# Fitting a nanobody to the helices and strands of LSm6

Target, the U6 snRNA-associated Sm-like protein LSm6: MENGASDAKDPSGFLSEIIGAPVTVKLNSGVVYKGELQSVDGYMNIALEQTKEYVNGKLHRTYGDAFVRGNNVMYISADS

Starting nanobody (VHH): QLQLVETGGGLVKPGGSLRLSCVVSGFTVNDYTMAWVRQAPGKELEWVSSISSGGGSTYYEDSVKGRFTISTDNAKNTLYLQMSSLKPEDTAVYYCARFAFDKKYGRLGYDHWGQGTQVTVSS

Structure prediction before any mutation:
Amino acid sequence: MENGASDAKDPSGFLSEIIGAPVTVKLNSGVVYKGELQSVDGYMNIALEQTKEYVNGKLHRTYGDAFVRGNNVMYISADS
Amino acid sequence: QLQLVETGGGLVKPGGSLRLSCVVSGFTVNDYTMAWVRQAPGKELEWVSSISSGGGSTYYEDSVKGRFTISTDNAKNTLYLQMSSLKPEDTAVYYCARFAFDKKYGRLGYDHWGQGTQVTVSS
Repeated sequence: MENGASDAKDPSGFLSEIIGAPVTVKLNSGVVYKGELQSVDGYMNIALEQTKEYVNGKLHRTYGDAFVRGNNVMYISADS
Repeated sequence: QLQLVETGGGLVKPGGSLRLSCVVSGFTVNDYTMAWVRQAPGKELEWVSSISSGGGSTYYEDSVKGRFTISTDNAKNTLYLQMSSLKPEDTAVYYCARFAFDKKYGRLGYDHWGQGTQVTVSS
């Protein structure tokens, strides 16, 4: 983790540090994706690798590559 | 200390207009990306519109483009949603929300929400 930590106003340090890392993405629907973060853009459009989809806490589906529209994202967090 | 309070909802006929307000305290509205998110009865939360920090960029869900306008008034520390040409499918509880990095939980997303204001579009 770099010394340049993100703050509430400026997430760019967080986003740059989590590229290539395992992440959790929660959608407004309540669906949860876990995968390796491939890319994220300024609209919060998210590309994941080795992605697992969880519904109600249960694994529902496994993908290779997955794309998540930013407008559906409630949050993204690093798995650590 | 952080509060977001929505007002301005109500009953309106199709084709009508409403302006929703979200007065914030505990932070400066222009320092964060702010959003409106709605939930129709029996439906999931649906993102409606966002405005970037500083107010430079605005974004809209396709179904509301051209009818809704998001804005801020930094002097009043208030977020607005001007709604026009309202349709029955716009009926929902409308929430304002702050998009931020939450260092305590290590997550980026909507970290504070208002209580919502009801908009009902009906003839």

The site on LSm6 had two main parts. A helical stretch near the N-terminus carried Ala8, Lys9, Pro11, Phe14 and Leu15, while strands supplied Met44 and the run from Met74 to Ala78. The starting nanobody reached both parts with its CDR3 loop and met the helical stretch with CDR1. Its CDR2 touched the target's Tyr43, and its framework lay against the target's Asn28, Ser29 and Asn71.

Residues are numbered sequentially along each chain, not by an antibody scheme. All structures and mutation effects described here came from computational predictions, and none was measured.

## 1. D31W and A100M

The first mutant paired D31W in CDR1 with A100M in CDR3, and the calculation disfavored it. In the starting design, the binder's Asp31 formed a salt bridge with the target's Lys9, and its Ala100 rested on the target's Ala8. With both replaced, the nanobody could not be placed reliably. Losing the charge pair or adding bulk near the helix may have been responsible, but the two mutations were not separated. Neither was kept.

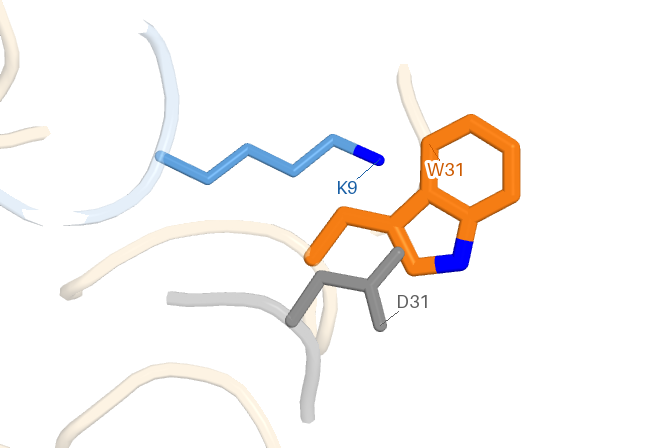
D31W beside the target's Lys9, with the old side chain in gray, the new one in orange and the target in blue. Dashes in these pictures mark polar contacts in a single prediction; some don't hold up in repeat predictions, and the text doesn't count them.

## 2. G106R

G106R, in CDR3, was expected to help a great deal. Glycine has no side chain and had only grazed the target. Arginine lay against the target's Phe14 and Ala78 and made a backbone hydrogen bond with Ala78. This new hold on both helix and strand apparently outweighed two lost contacts, those of the binder's Tyr32 with the target's Lys9 and the binder's Leu108 with the target's Ile76. The mutant became the best design so far.

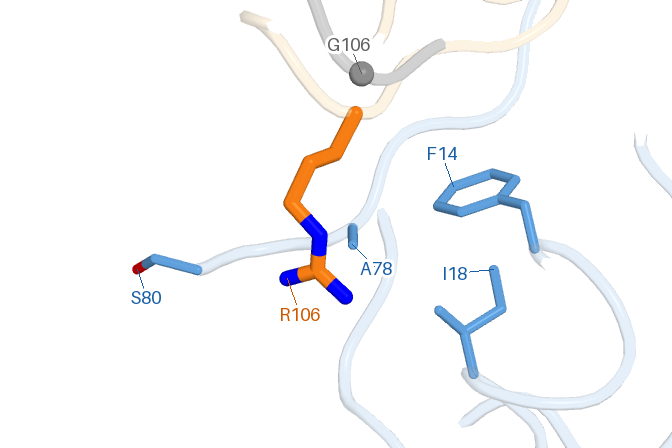
G106R with the target's Phe14, Ile18, Ala78 and Ser80.

## 3. Y32D and R107I

Together, Y32D in CDR1 and R107I in CDR3 were strongly disfavored. The binder's Tyr32 had only brushed the target's Ala8, whereas its Arg107 had stretched across Tyr75 and Ser77 on the target strand. The mutant gave no dependable binding pose. A shorter, branched isoleucine might cover that strand poorly, though the new charge at position 32 could also have contributed. Both mutations were dropped.

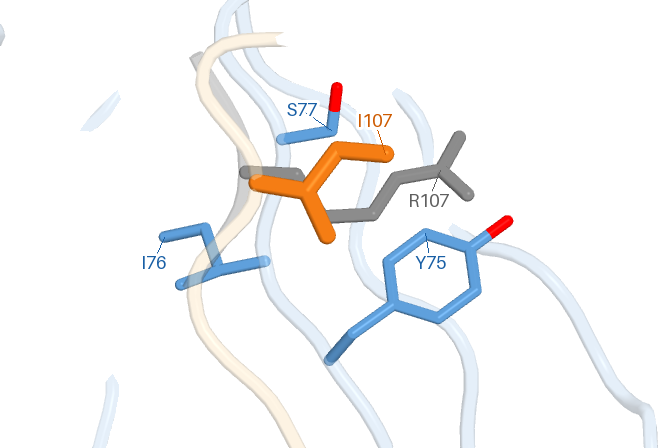
R107I with the target's Tyr75, Ile76 and Ser77.

## 4. G109R

The CDR3 mutation G109R was expected to hurt badly. The binder's Gly109 had sat in faint contact with the target's Met74 and Tyr75, between two binder residues that hydrogen-bonded to that strand's backbone. With arginine there, no convincing complex emerged. The position may have lacked room for a long side chain or needed the backbone flexibility of glycine, which stayed in place.

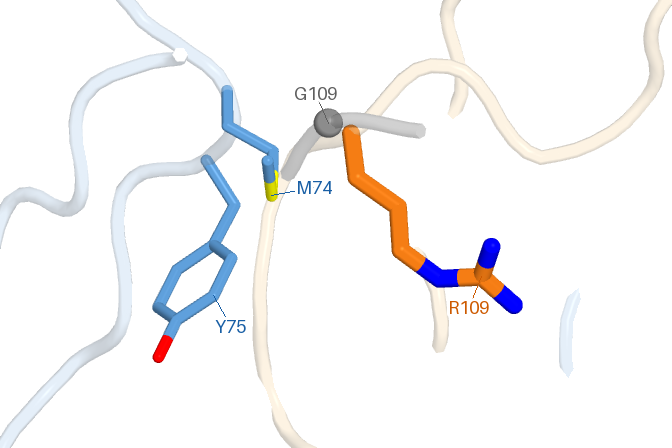
G109R with the target's Met74 and Tyr75.

## 5. R107V

Made on its own, R107V was heavily disfavored by the calculation. Removing the arginine that lay over the target's Tyr75 and Ser77 was enough to leave the nanobody's placement uncertain. Arginine can lay its long chain and flat, charged tip along an aromatic ring, and valine probably lacked the reach to do the same. This suggested that R107I could have accounted for mutant 3, without clearing Y32D. The binder kept Arg107.

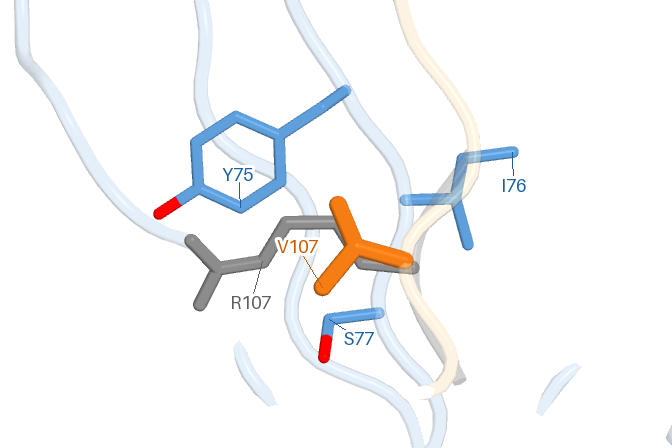
R107V with the target's Tyr75, Ile76 and Ser77.

## 6. R106L

R106L was expected to make little difference. Leucine reproduced the arginine's packing against the target's Phe14 and Ala78, along with the backbone hydrogen bond to Ala78. The earlier gain at this CDR3 position therefore seemed to depend on having a substantial side chain more than on positive charge. With nothing gained, Arg106 remained in the binder.

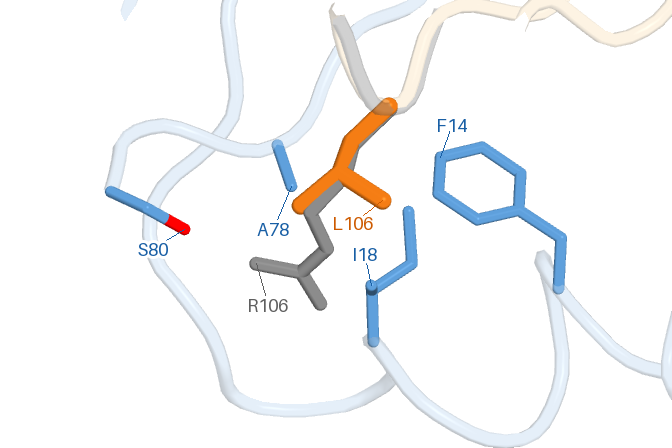
R106L with the target's Phe14, Ile18, Ala78 and Ser80.

## 7. F99W

F99W enlarged an aromatic ring in CDR3, and the calculation favored it. Both phenylalanine and tryptophan leaned on the target's Met44, but the nanobody settled into a shifted pose. Methionine's flexible, sulfur-containing side chain packs well against aromatic faces, so the broader indole ring may have suited it better. The repositioning could have mattered too. Trp99 joined Arg106 in the best design so far.

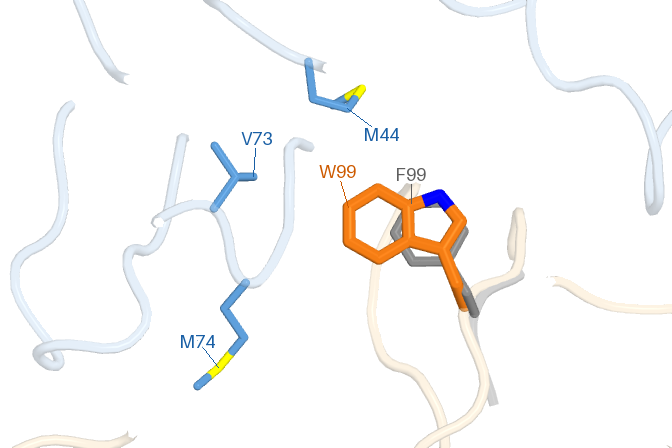
F99W with the target's Met44, Val73 and Met74.

## 8. W99L

At the same position, W99L was expected to hurt considerably. Leucine lost the contact with the target's Met44 and found no lasting substitute. The pose moved, and the binder's Tyr110 stopped packing against the target's Met74. Contacts gained elsewhere, from the binder's Tyr32 and Phe101 to the target's Ala8 and from its Tyr59 to the target's Tyr43, did not compensate. Hydrophobic character alone appeared insufficient where a large ring had been, and tryptophan was retained.

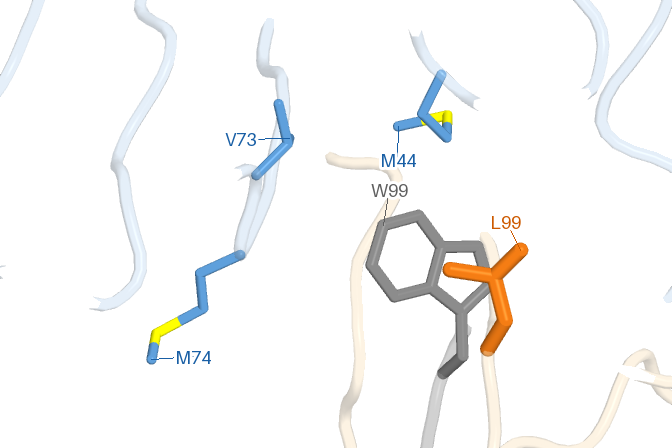
W99L with the target's Met44, Val73 and Met74.

## 9. D31Q

D31Q, in CDR1, was neither favored nor disfavored. By this stage the binder's Asp31 only skimmed the target's Lys9, so there was no steady salt bridge to lose. Glutamine made a similarly light touch on the target's Asp7, which also picked up a contact from the binder's Ser53. The negative charge seemed dispensable in this pose, but the swap brought no advantage and was not adopted.

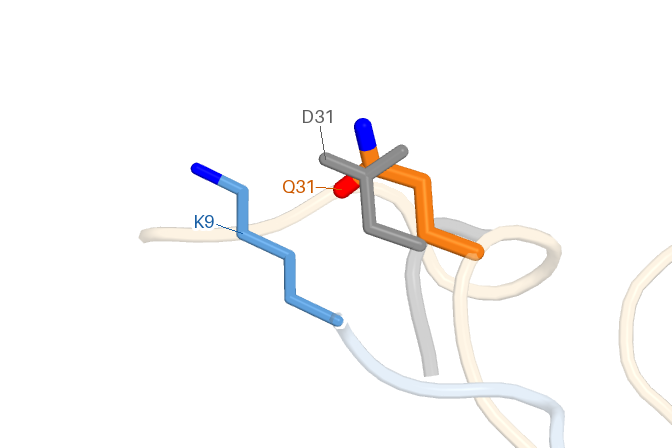
D31Q with the target's Lys9.

## 10. D102L

Exchanging a charged CDR3 residue for a hydrophobic one, D102L left the prediction essentially unchanged. Neither aspartate nor leucine held a consistent contact with LSm6, which probably explained why such different chemistry mattered so little. The binder's Asp102 stayed.

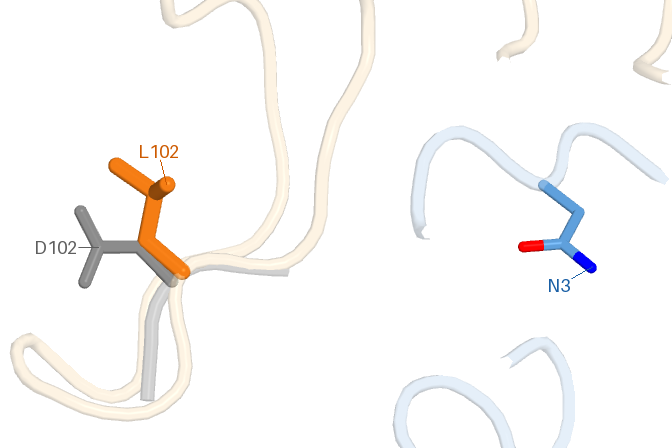
D102L with the target's Asn3.

## 11. L108W

L108W, also in CDR3, was strongly disfavored by the calculation. Leucine had nestled among the target's Pro11, Phe14, Leu15 and Met44, a hydrophobic patch between helix and strand. Tryptophan preserved the backbone hydrogen bond to the target's Ile76 and added packing against its Gly42 and Ile76, but lost its Phe14. The large, rigid ring presumably matched the shape of the patch less well, even while touching new neighbors. The best design so far kept Leu108.

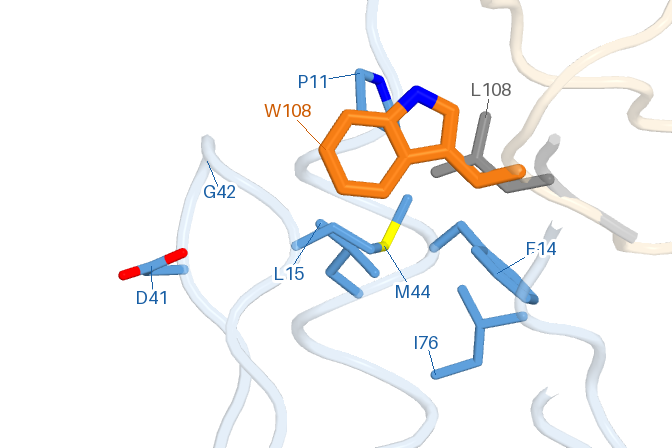
L108W among the target's Pro11, Phe14, Leu15, Gly42, Met44 and Ile76.

## 12. R107L and Y110H

The CDR3 pair R107L and Y110H was expected to hurt severely. Both positions had lain along the target strand: arginine over Tyr75 and Ser77, and tyrosine against Met74, with which it also shared a backbone hydrogen bond. The mutant had no trustworthy pose and was discarded. The result fitted the earlier replacements of the binder's Arg107, so it could not show whether histidine alone would have been tolerated at position 110.

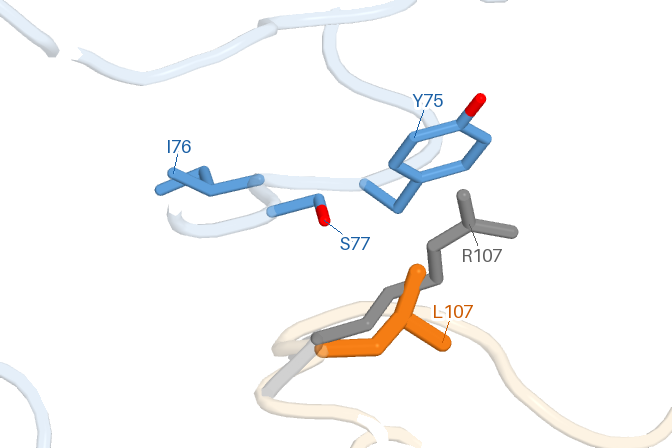
R107L with the target's Tyr75, Ile76 and Ser77.

## 13. R106G

R106G restored the starting glycine while leaving the binder's Trp99 in place, and it was disfavored. In the current pose, arginine covered the target's Phe14 and Ala78, formed a salt bridge with its Glu17 and hydrogen-bonded to its Ser80. Glycine retained only the backbone hydrogen bond to the target's Ala78. Because that bond survived, the cost most likely came from the missing side chain. Arginine was carried forward.

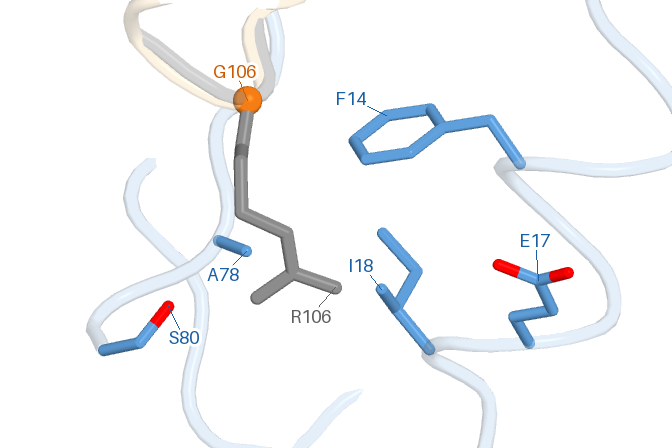
R106G with the target's Phe14, Glu17, Ile18, Ala78 and Ser80.

## 14. W99L and R106G

When W99L and R106G were combined, the calculation disfavored them by a wide margin. The binder gave up both the ring that met the target's Met44 and the side chain that reached the target's Phe14 and Glu17. Each mutation alone had been harmful but had still allowed a defined pose, whereas the pair did not. The two positions may have steadied CDR3 at separate points, and both were left as they were.

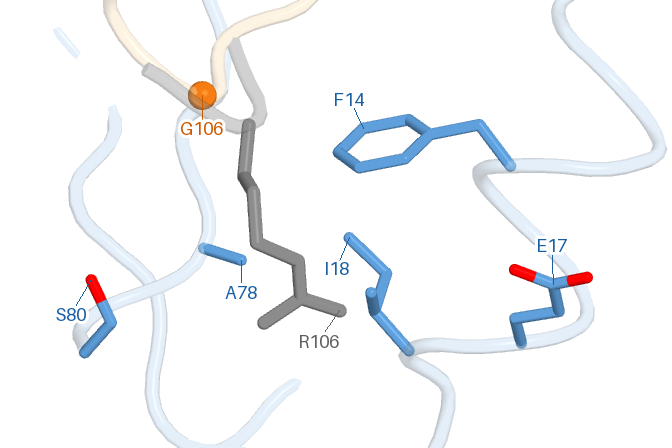
R106G, one of the two mutations, with the target's Phe14, Glu17, Ala78 and Ser80.

## 15. S53P and F101L

S53P in CDR2 and F101L in CDR3 were jointly expected to help. The binder's Phe101 had by now been resting only on the target's Phe14. Leucine kept that contact and added packing and a backbone hydrogen bond with the target's Ala8, a bond that phenylalanine had also made in some earlier poses. Elsewhere, the binder's Tyr32 settled onto the same alanine, and its Arg107 gained a hydrogen bond to the target's Tyr75.

The smaller leucine may have let the loop sit closer to the helix. Neither serine nor proline at position 53 engaged the target steadily, but proline could have acted by stiffening CDR2, so the credit belonged to the pair. Both entered the best design so far.

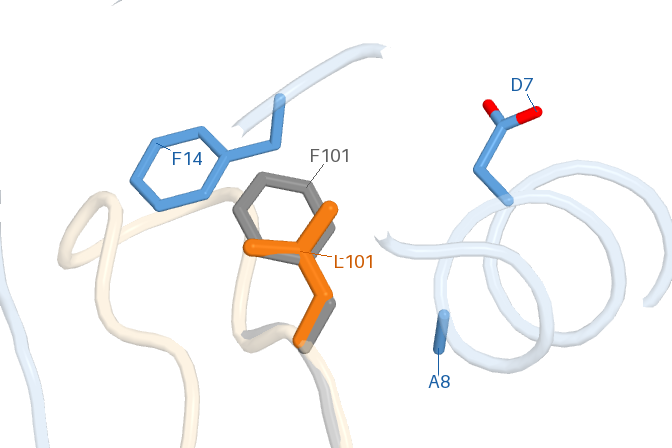
F101L with the target's Asp7, Ala8 and Phe14.

## 16. Y59I

For Y59I in CDR2, the expected effect was about neutral. Tyrosine had been making only glancing contact with the target's loop residue Tyr43, and isoleucine made no stable contact at all. The ring seemed to contribute little in this pose, and the mutation was not taken up.

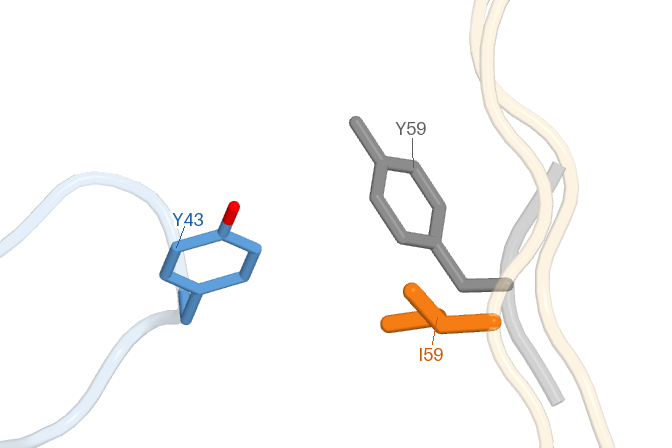
Y59I with the target's Tyr43.

## 17. Y32F

Y32F removed a hydroxyl group from CDR1, and the calculation showed no real preference. Phenylalanine lay against the target's Ala8 and Lys9 just as tyrosine had, suggesting that the ring made the contact and the hydroxyl added little. The binder retained Tyr32.

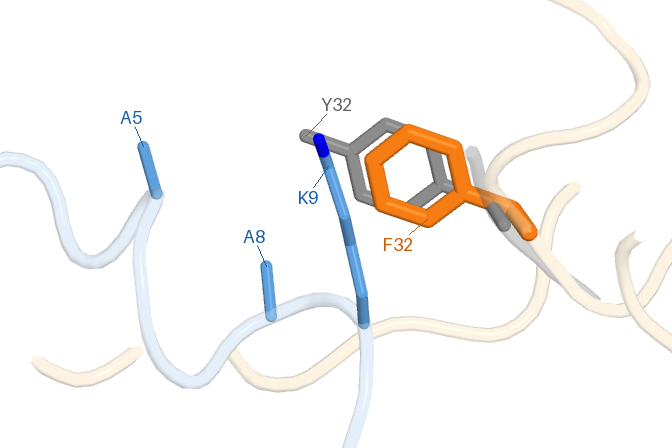
Y32F with the target's Ala5, Ala8 and Lys9.

## What LSm6 wants from a binder

The best design overall carried S53P, F99W, F101L and G106R. It was strongly favored over the starting nanobody, and its interface was predicted with confidence.

Final nanobody: QLQLVETGGGLVKPGGSLRLSCVVSGFTVNDYTMAWVRQAPGKELEWVSSISPGGGSTYYEDSVKGRFTISTDNAKNTLYLQMSSLKPEDTAVYYCARWALDKKYRRLGYDHWGQGTQVTVSS

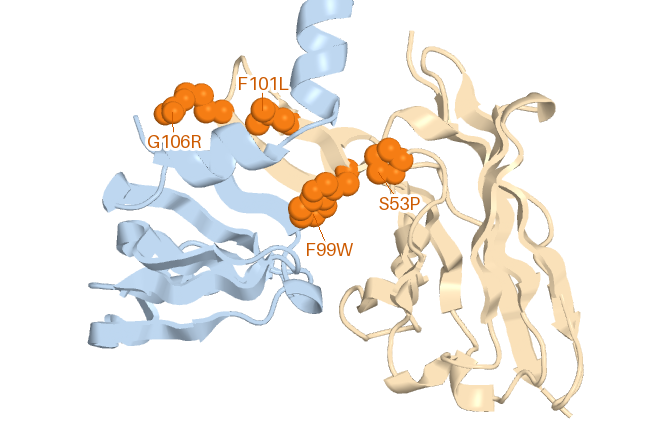
The whole final complex, with LSm6 in pale blue, the nanobody in pale orange and the side chains that differ from the start as orange spheres.

The predictions favored a CDR3 that paired with the target strand while covering the hydrophobic surface beside it. Binder positions 106, 108 and 110 made backbone hydrogen bonds to the target's Ala78, Ile76 and Met74, respectively. Position 106 did best with a side chain that reached the target's Phe14, and leucine matched arginine in the one pose where they were compared. Position 107 called for arginine over the target's Tyr75 and Ser77, and position 108 for leucine in the patch formed by the target's Pro11, Phe14, Leu15 and Met44.

At binder position 99, the calculation preferred a large aromatic against the target's Met44, with tryptophan ahead of phenylalanine and far ahead of leucine. Leucine at 101, facing the target's Ala8 and Phe14, was favored in company with proline at 53. Binder positions 31, 32, 59 and 102 each tolerated a single substitution without benefiting from it.

The changes to avoid, by these predictions, were replacing the binder's Arg107 with a shorter hydrophobic residue, shrinking position 99 to leucine, stripping the side chain from 106, and putting a bulky residue at 108, at 109, or at 31 and 100 together. Added size was expected to help at 99 and 106, where it probably met surface still left uncovered, and to hurt at 108 and 109, where the loop seemed to fit closely already.